# Shaping an antibody interface on vitellogenin-1

The target was vitellogenin-1 (vit-1) from Caenorhabditis elegans.

Target sequence: SVCKVQKNQIRTFDDVLYNTPLTTCYSLIAKDCSEEPTFAVLSKKTEKNSEEMIIKVIRGEQEIVAQLQNEEIRVKVDGKKILSEDYSAHQIERLGESDIVIELPEGEVRFDGYTIKTQLPSYSRKNQLCGLCGNNDDESTNEFYTSDNTETKDIEEFHRSYLLKNEECE

Starting antibody Fv, numbered sequentially along each chain: VH: EVQLVQSGAEVKKPGSSVKVSCKASGGTFSDYAISWVRQAPGQGLEWMGVIIPIFGKANYAQKFQGRVTITADESTSTAYMELSSLRSEDTAVYYCARGPSYRTTFDYWGQGTLVTVSS VL: NFMLTQPHSVSESPGKTVTISCTRSSGSIASNFVQWYQQRPGSAPTTVIYEDYQRPSGVPDRFSGSIDSSSNSASLTISGLKTEDEADYYCQSYDSSNKYWVFGGGTKLTVL

Folding the sequences together gives this model.
């Protein structure tokens, strides 16, 4: 299953397409919401009116932040900028000048500054995923689950529940 | 400005539990690491464990494994540390501290919570 | 597991320079960033140096950090010493192998 975030839209793991309200505040894109979480993927826009994004991946005890700078992907691991020759030591693969893959325990995240593709096995973590990418339950309904696992048809409520709002972002 | 405000001092009997809260304001809470550090009277700082609230997984120092539970409530921007089976040597000031990730420095500290364990 | 060893106390006169050492017992001091915290009596610690030698906003430039790989140690140097600098100072580093934070034992700085 693949979740794709691009051009202010999200196509969920369950193939539901909707407009995303990504802002300069981080939002939770996809997370292992089991009792033993293994990963989380967050994203925000670089600027209010931009399609360019910053991605944050929490993987085990590592934090990986990536964004485009000067048309090249820049990667920080635990706050320290790393060079492309060191990517493999952090289970990151460079596919092109501005295109990377970050390994997950049971999948991967591909990112190029404008598109986030989170790919997981179709059988993996059924009903144990949460975030704007949905719960991967094989149902293409208009029903969404908020961060407190409340079912809603209100897309605004759904989006709001995964937004990490603070005074320094909008 | 980021502030971490902790719950008030507590007096506890041996064998009981204590739960200390740490409420964050003035900044992002859910994607920052919240660590707990204690300081016994006249002693140094001792790290107890950490959580990133949005991730939800707590990591504990081996010394406290099985006795400490660290949790977070994103809706109230509050982290909690519960220490069970208290002994007199658990008498200490307990601090929460924030950092960008599990492996990065602490940038803000709470004011501390004195927990006294006496028979 | 490694330990971070600091002197128990140091003292120096106002206007002078003091250096507080932090020696790592095993593995390289350069493997992980070193932080320094200041704690005045009755108060919570505050960060004075992070990532070996960076100062947070509001920390005077008379506070500096350094790393010496040959002695496997980090140092906090305070120049132009002021009476307000009288405090306990702790170094800190992450133990990647055991996945926990290590604090030094602390150093009491007295300004005479």
């Amino acid at each position: 299953s693949v979740c794709k975030v691009q051009k202010n839209q999200i196509r969920t793991f369950d193939d539901v397409l909707y407009n995303t309200p990504l802002t300069t505040c981080y939002s939770l894109i996809a997370k292992d919401c089991s009792e033993e979480p293994t990963f989380a993927v967050l994203s925000k826009k670089t600027e209010k009116n931009s399609e360019e994004m910053i991605i944050k991946v929490i993987r085990g005890e590592q934090e990986i932040v990536a964004q485009l700078q000067n048309e090249e992907i820049r990667v920080k691991v635990d706050g320290k900028k790393i060079l492309s020759e060191d990517y493999s030591a952090h289970q990151i693969e460079r596919l092109g000048e501005s295109d990377i893959v970050i390994e997950l325990p049971e999948g991967e995240v591909r990112f190029d500054g404008y598109t986030i593709k989170t790919q997981l096995p179709s059988y993996s973590r059924k009903n144990q995923l949460c975030g704007l990418c949905g719960n991967n339950d094989d149902e293409s309904t208009n029903e969404f689950y908020t961060s407190d696992n409340t079912e809603t048809k209100d897309i605004e409520e759904f989006h709001r529940s995964y937004l990490l709002k603070n005074e320094e972002c909008e | 400005e980021v502030q971490l405000v902790q719950s008030g001092a507590e007096v506890k009997k041996p064998g009981s539990s204590v739960k200390v809260s740490c409420k964050a304001s003035g900044g992002t809470f859910s994607d920052y690491a919240i660590s707990w550090v204690r300081q016994a009277p006249g002693q140094g700082l001792e790290w107890m464990g950490v959580i990133i609230p949005i991730f939800g997984k707590a990591n504990y120092a081996q010394k406290f494994q099985g006795r400490v539970t660290i949790t977070a409530d994103e809706s109230t921007s509050t982290a909690y540390m519960e220490l069970s089976s208290l002994r007199s040597e658990d008498t200490a000031v307990y601090y929460c501290a924030r950092g960008p990730s599990y492996r990065t420095t602490f940038d803000y500290w709470g004011q501390g919570t004195l927990v006294t364990v006496s028979s | 597991n490694f330990m971070l060893t600091q002197p128990h106390s140091v003292s120096e006169s106002p206007g002078k320079t003091v250096t507080i050492s932090c020696t790592r017992s095993s593995g390289s001091i350069a493997s992980n960033f070193v932080q320094w915290y200041q704690q005045r009596p009755g108060s919570a610690p505050t960060t004075v140096i992070y990532e070996d030698y960076q100062r947070p906003s509001g920390v005077p430039d008379r506070f500096s950090g350094s790393i010496d790989s040959s002695s496997n140690s980090a140092s906090l140097t305070i120049s132009g010493l002021k009476t307000e600098d009288e405090a306990d100072y702790y170094c800190q580093s992450y133990d990647s192998s055991n996945k926990y934070w290590v604090f030094g034992g602390g150093t009491k700085l007295t300004v005479l």

All structures and outcomes described here were predicted by computation, and none was measured in an experiment.

## The heavy-chain loops

Step 1 combined heavy-chain I54E, Y102R and R103D, and scored far below the starting design, which remained the parent. Heavy-chain I54 had rested against target L28 and L164, Y102 had touched target E61, and R103 had formed a salt bridge with target D78. The variant could not be placed reliably. A charge beside leucines and an acid facing an acid were both plausible liabilities.

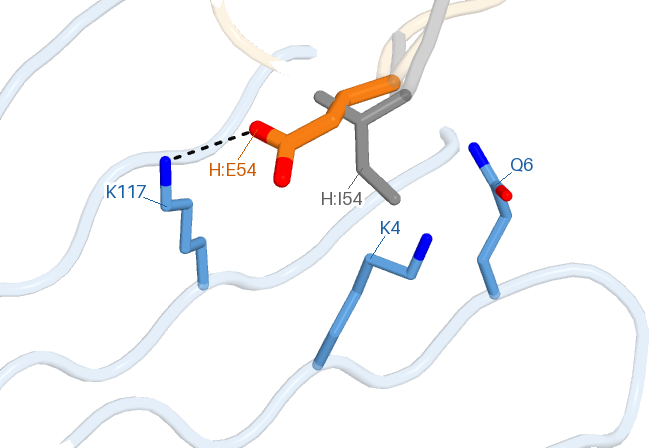
Heavy-chain I54E, with the old binder laid onto the new pose, showing the old side chain in gray, the new in orange and target K4, Q6 and K117 in blue. The close-ups each come from a single predicted structure, whose polar contacts are dashed; the text counts only contacts that most of the models share.

Step 2, heavy-chain G26K, D31A and F55W, was predicted to weaken binding greatly and was discarded. Heavy-chain G26 had only grazed target E167, but D31 had paired with target K56, and F55 had nestled among target P37, T38, F39, I58 and G60. No dependable pose emerged. Tryptophan may have been too bulky for that site, although its effect was not isolated.

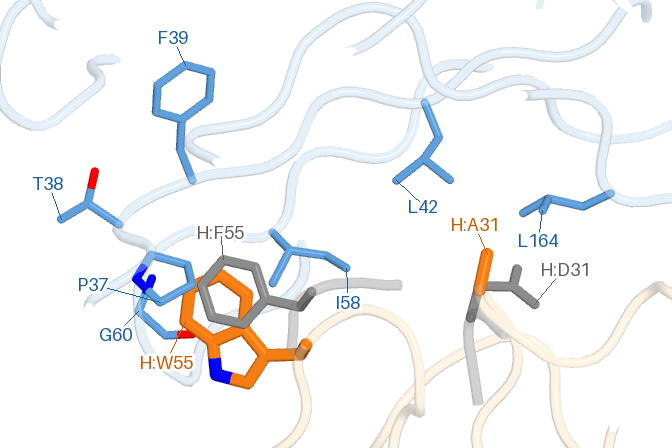
Heavy-chain F55W and D31A with target P37, T38, F39, I58, G60 and L164.

Step 3 introduced heavy-chain D31I and Y32H with light-chain K99H, and the modelled interaction got stronger. Heavy-chain residue 31 traded its salt bridge to target K56 and contact with L164 for packing against target Y26, whose ring suits a nonpolar neighbor. Light-chain H99 added a hydrogen bond to target E61, while heavy-chain residue 32 made no lasting contact in either form. All three replacements entered the parent, their separate contributions unknown.

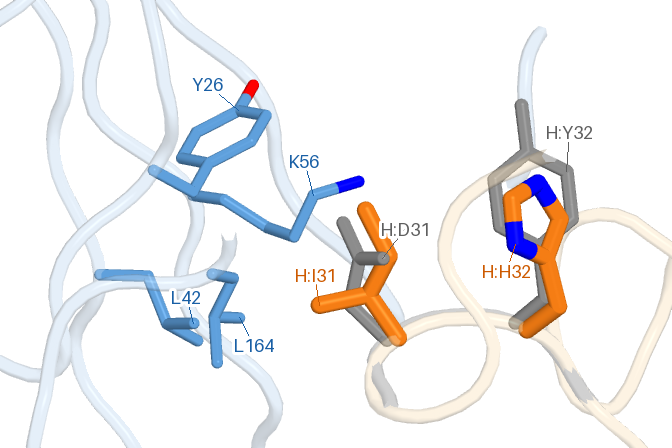
Heavy-chain D31I and Y32H with target Y26, L42, K56 and L164.

## CDR-H2 and CDR-H1

In step 4, heavy-chain I52R alone scored far below the parent and was dropped. The isoleucine had lain against target I58, and with arginine the complex had no trustworthy arrangement. A long, charged side chain probably suited this nonpolar spot poorly.

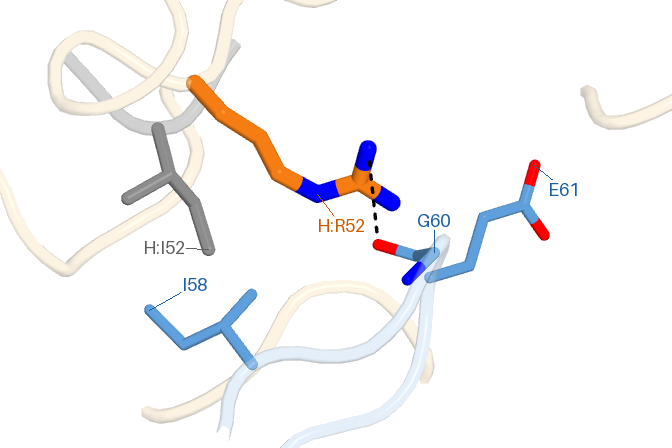
Heavy-chain I52R with target I58, G60 and E61.

Step 5 paired heavy-chain T28Y with I52R and scored about level with the parent, which was retained. Heavy-chain T28 had touched target L164 and hydrogen-bonded to N166. The tyrosine lay against both, and also reached target Y26 and hydrogen-bonded to its backbone. Heavy-chain R52 stayed against target I58. Since only T28Y distinguished this variant from the previous one, the tyrosine appeared to offset the arginine's cost.

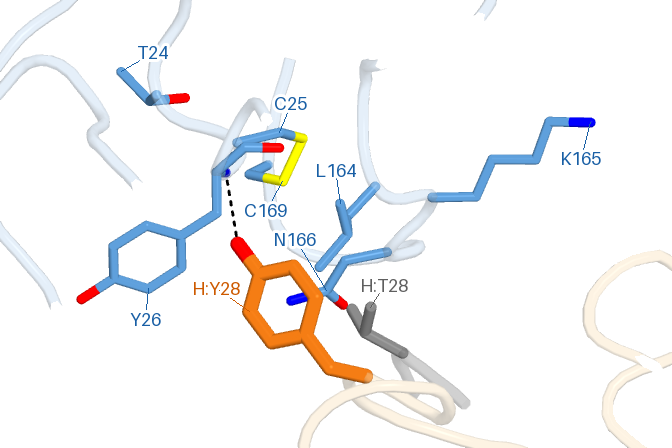
Heavy-chain T28Y with target Y26, L164 and N166.

Step 6, heavy-chain T28I, I31T and H32Y, was expected to reduce affinity sharply and was not kept. Isoleucine could not reproduce the threonine's side-chain hydrogen bond to target N166, and heavy-chain T31 offered less nonpolar surface to target Y26. Either might have mattered, but the pose was too uncertain to tell.

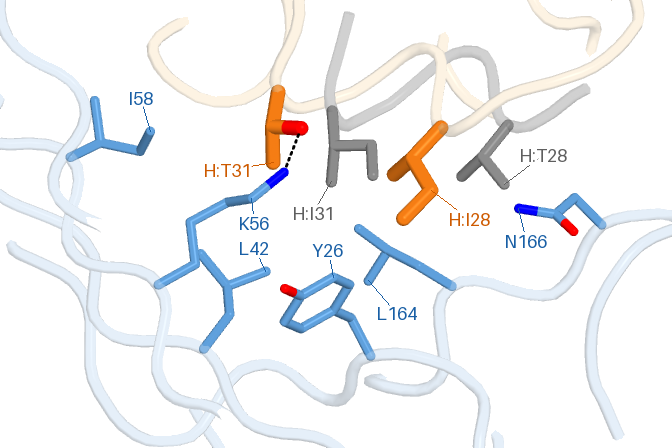
Heavy-chain I31T and T28I with target Y26, L164 and N166.

## CDR-H3 and its neighboring loops

With heavy-chain H32Y and S101N, step 7 scored above the parent and succeeded it. Heavy-chain S101 had simply touched target E63, whereas the longer asparagine hydrogen-bonded to it and reached target D78. An amide can donate hydrogen bonds to such acidic neighbors. The restored heavy-chain Y32 made no steady contact, though an indirect contribution remained possible.

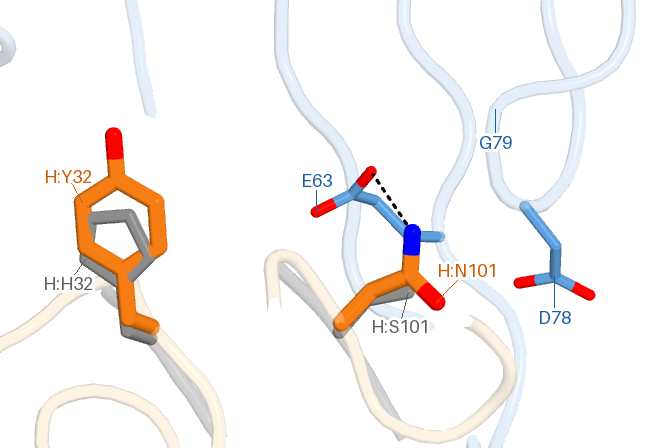
Heavy-chain S101N and H32Y with target E63, D78 and G79.

Step 8 made heavy-chain I31Y and N101G, and the modelled interaction became much weaker, so the parent stood. No reliable pose was found. Glycine removed the amide that had engaged target E63 and D78, and may have loosened the loop, while tyrosine may have crowded target Y26.

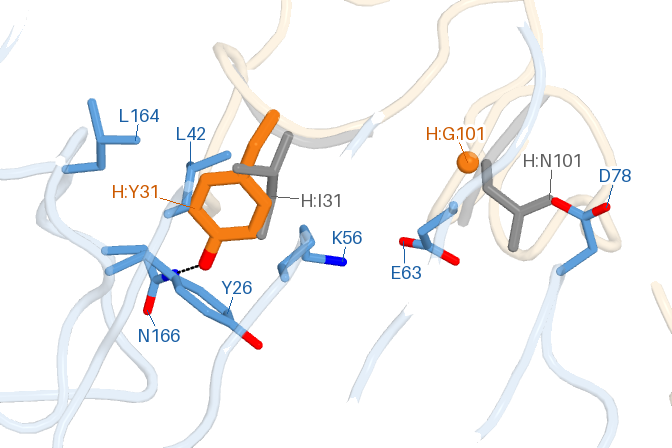
Heavy-chain I31Y and N101G with target Y26, E63 and D78.

Step 9, heavy-chain I31D, N59K and N101S, was predicted to weaken binding severely and was set aside. Two replacements restored starting residues, while the third removed the asparagine that had hydrogen-bonded to target E61. Lysine might seem a natural partner for glutamate, but its reach differs from that of asparagine. Without a credible pose, the cause stayed unresolved.

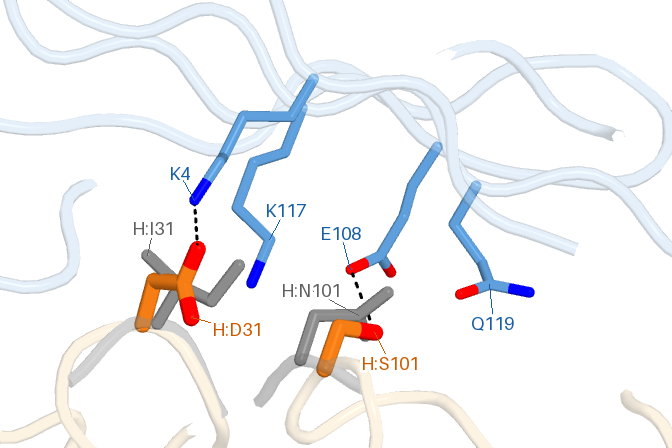
Heavy-chain I31D and N101S, with the old binder laid onto the new pose, and target K4, E108, K117 and Q119.

## CDR-H1 and CDR-L1

Step 10 joined heavy-chain T28Y to light-chain F33Y and was expected to enhance affinity, so both were carried forward. Where heavy-chain T28 had engaged target N166, the tyrosine spanned target Y26, L164 and N166 and hydrogen-bonded to the Y26 backbone. Light-chain Y33 met target K80, whereas the phenylalanine had lacked a steady partner. Heavy-chain T104 also gained a hydrogen bond to the target D78 backbone, while heavy-chain R103 lost one to the target E61 backbone. Steps 4 and 5 supported a role for heavy-chain Y28, but here the credit could not be divided.

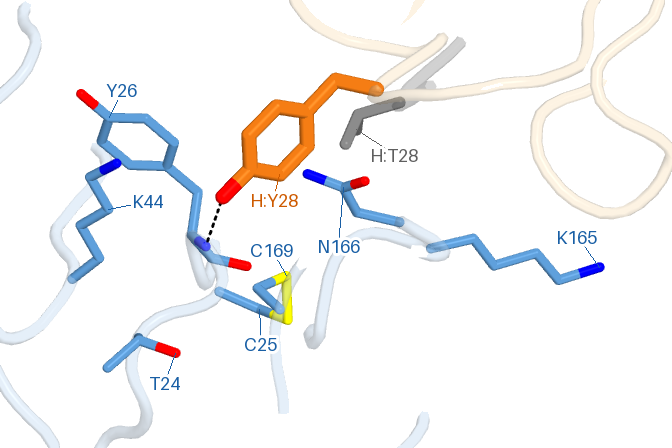
Heavy-chain T28Y with target T24, C25, Y26 and N166.

## CDR-H2 and CDR-L3

Step 11 combined heavy-chain I52R with light-chain S96R and N98L, and scored far below the parent, which stayed in place. Heavy-chain I52 had by now only brushed target I58, and its replacement formed a salt bridge with target E61. Light-chain residue 96, previously unengaged, bridged to target D78, while residue 98 remained free. However, heavy-chain S30, I31 and I54 lost their respective contacts with target L164, Y26 and L28, which may have outweighed the new charge pairs.

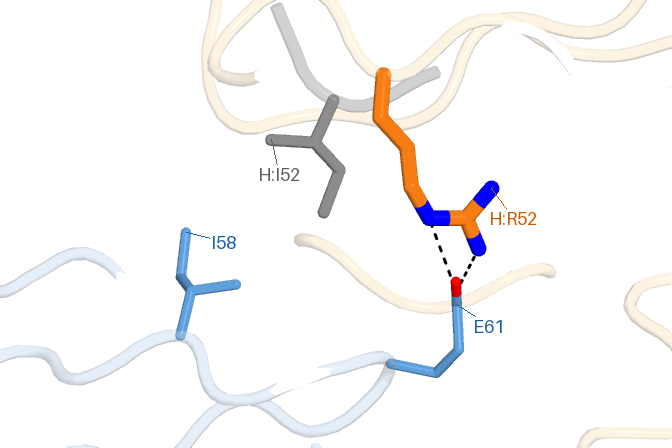
Heavy-chain I52R with target I58 and E61.

Step 12 applied heavy-chain I52R alone, and the modelled interaction got weaker, leaving the parent unchanged. The salt bridge to target E61 appeared again and the same packing was lost, with heavy-chain I31 shifting to target L42 and I58. The arginine was thus sufficient for that rearrangement, perhaps by altering how the antibody sat.

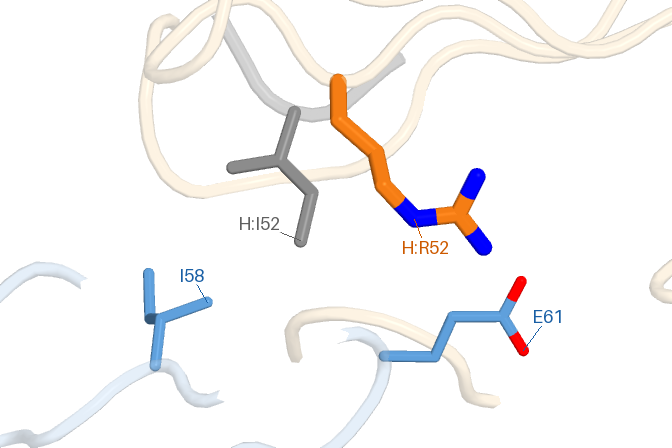
Heavy-chain I52R beside target I58 and E61.

Step 13, light-chain Y100G, left predicted binding about the same and was not adopted. Neither residue held a steady target contact, which probably explained the tolerance. Heavy-chain R103 lost its salt bridge to target D78 without evident cost.

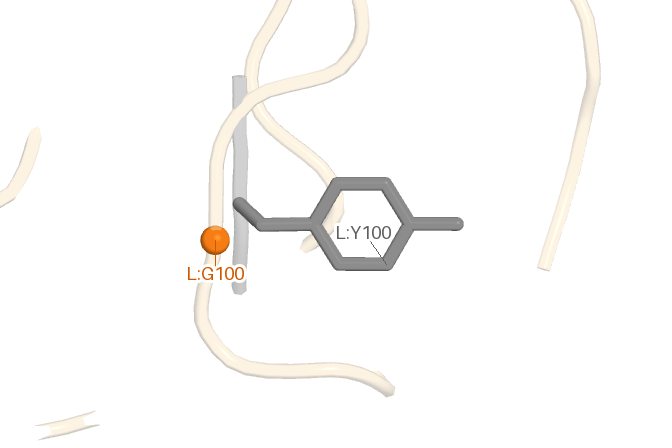
Light-chain Y100G, with no target residue close enough to be drawn.

Step 14, heavy-chain Y28N and F55K, was expected to reduce affinity greatly and was rejected. It removed one aromatic ring from beside target Y26 and another from the site around target F39 and I58, and the pose became uncertain. Asparagine probably lacked the tyrosine's reach, and lysine would have brought charge to a largely nonpolar surface.

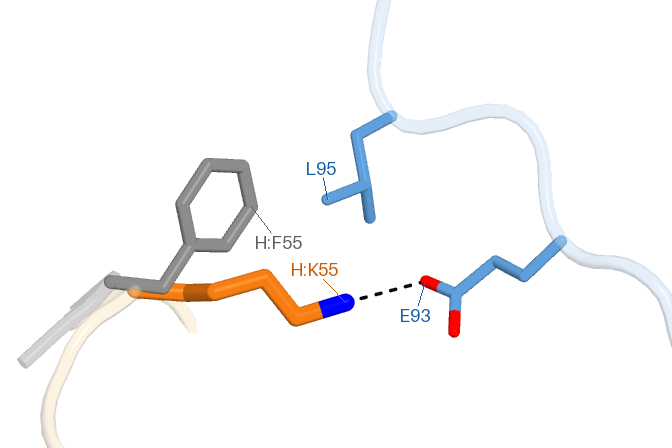
Heavy-chain F55K, with the old binder laid onto the new pose, and target E93 and L95.

Step 15 paired heavy-chain I52R with light-chain S96Y and scored far below the parent, so neither was kept. The arginine again bridged to target E61 as contacts with target Y26, L28 and L164 were lost. Light-chain Y96 merely skimmed target E61, where serine had made no steady contact. These contacts did not explain why the drop exceeded that in step 12.

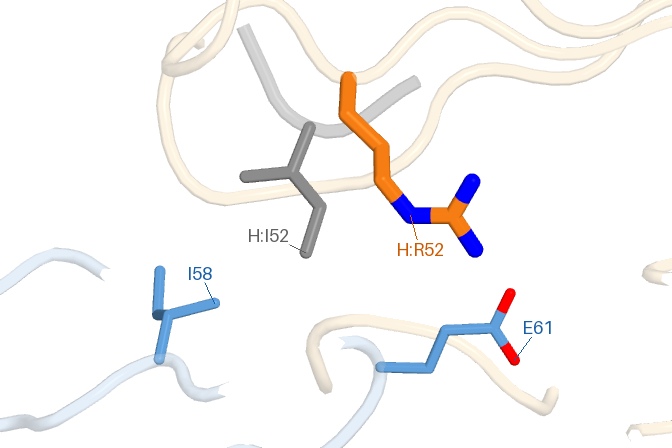
Heavy-chain I52R shown with target I58 and E61.

## The whole interface

The best design came from step 10 and scored far above the start, with a confidently predicted interface. It carried heavy-chain T28Y, D31I and S101N and light-chain F33Y and K99H.

Final sequence: VH: EVQLVQSGAEVKKPGSSVKVSCKASGGYFSIYAISWVRQAPGQGLEWMGVIIPIFGKANYAQKFQGRVTITADESTSTAYMELSSLRSEDTAVYYCARGPNYRTTFDYWGQGTLVTVSS VL: NFMLTQPHSVSESPGKTVTISCTRSSGSIASNYVQWYQQRPGSAPTTVIYEDYQRPSGVPDRFSGSIDSSSNSASLTISGLKTEDEADYYCQSYDSSNHYWVFGGGTKLTVL

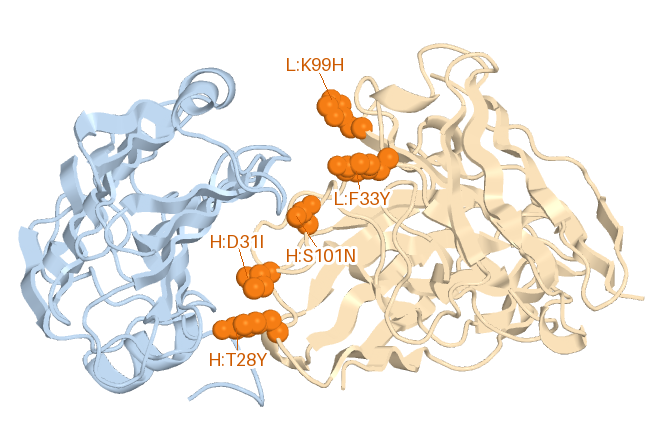
The final complex, with the target in pale blue, the binder in pale orange and side chains that differ from the start as orange spheres.

The predictions favored aromatic and aliphatic side chains along the target's nonpolar surface: heavy-chain Y28 and I31 against target Y26, heavy-chain I54 against target L28, and heavy-chain F55 beside target F39 and I58. At the acidic target residues E61, E63 and D78, they favored hydrogen-bond donors, namely heavy-chain N59, N101, R103 and T104 and light-chain H99. Heavy-chain Y102 and light-chain Y33 added aromatic contacts with target E61 and K80, respectively. Most of these preferences rested on grouped replacements.

The clearest thing to avoid was arginine in place of heavy-chain I52, which weakened predicted binding both times it was tried alone. Combinations that replaced heavy-chain F55 or I31, or put acids at heavy-chain positions 54 and 103, also fared poorly. Overall, the predictions favored preserving nonpolar packing over adding salt bridges at its expense.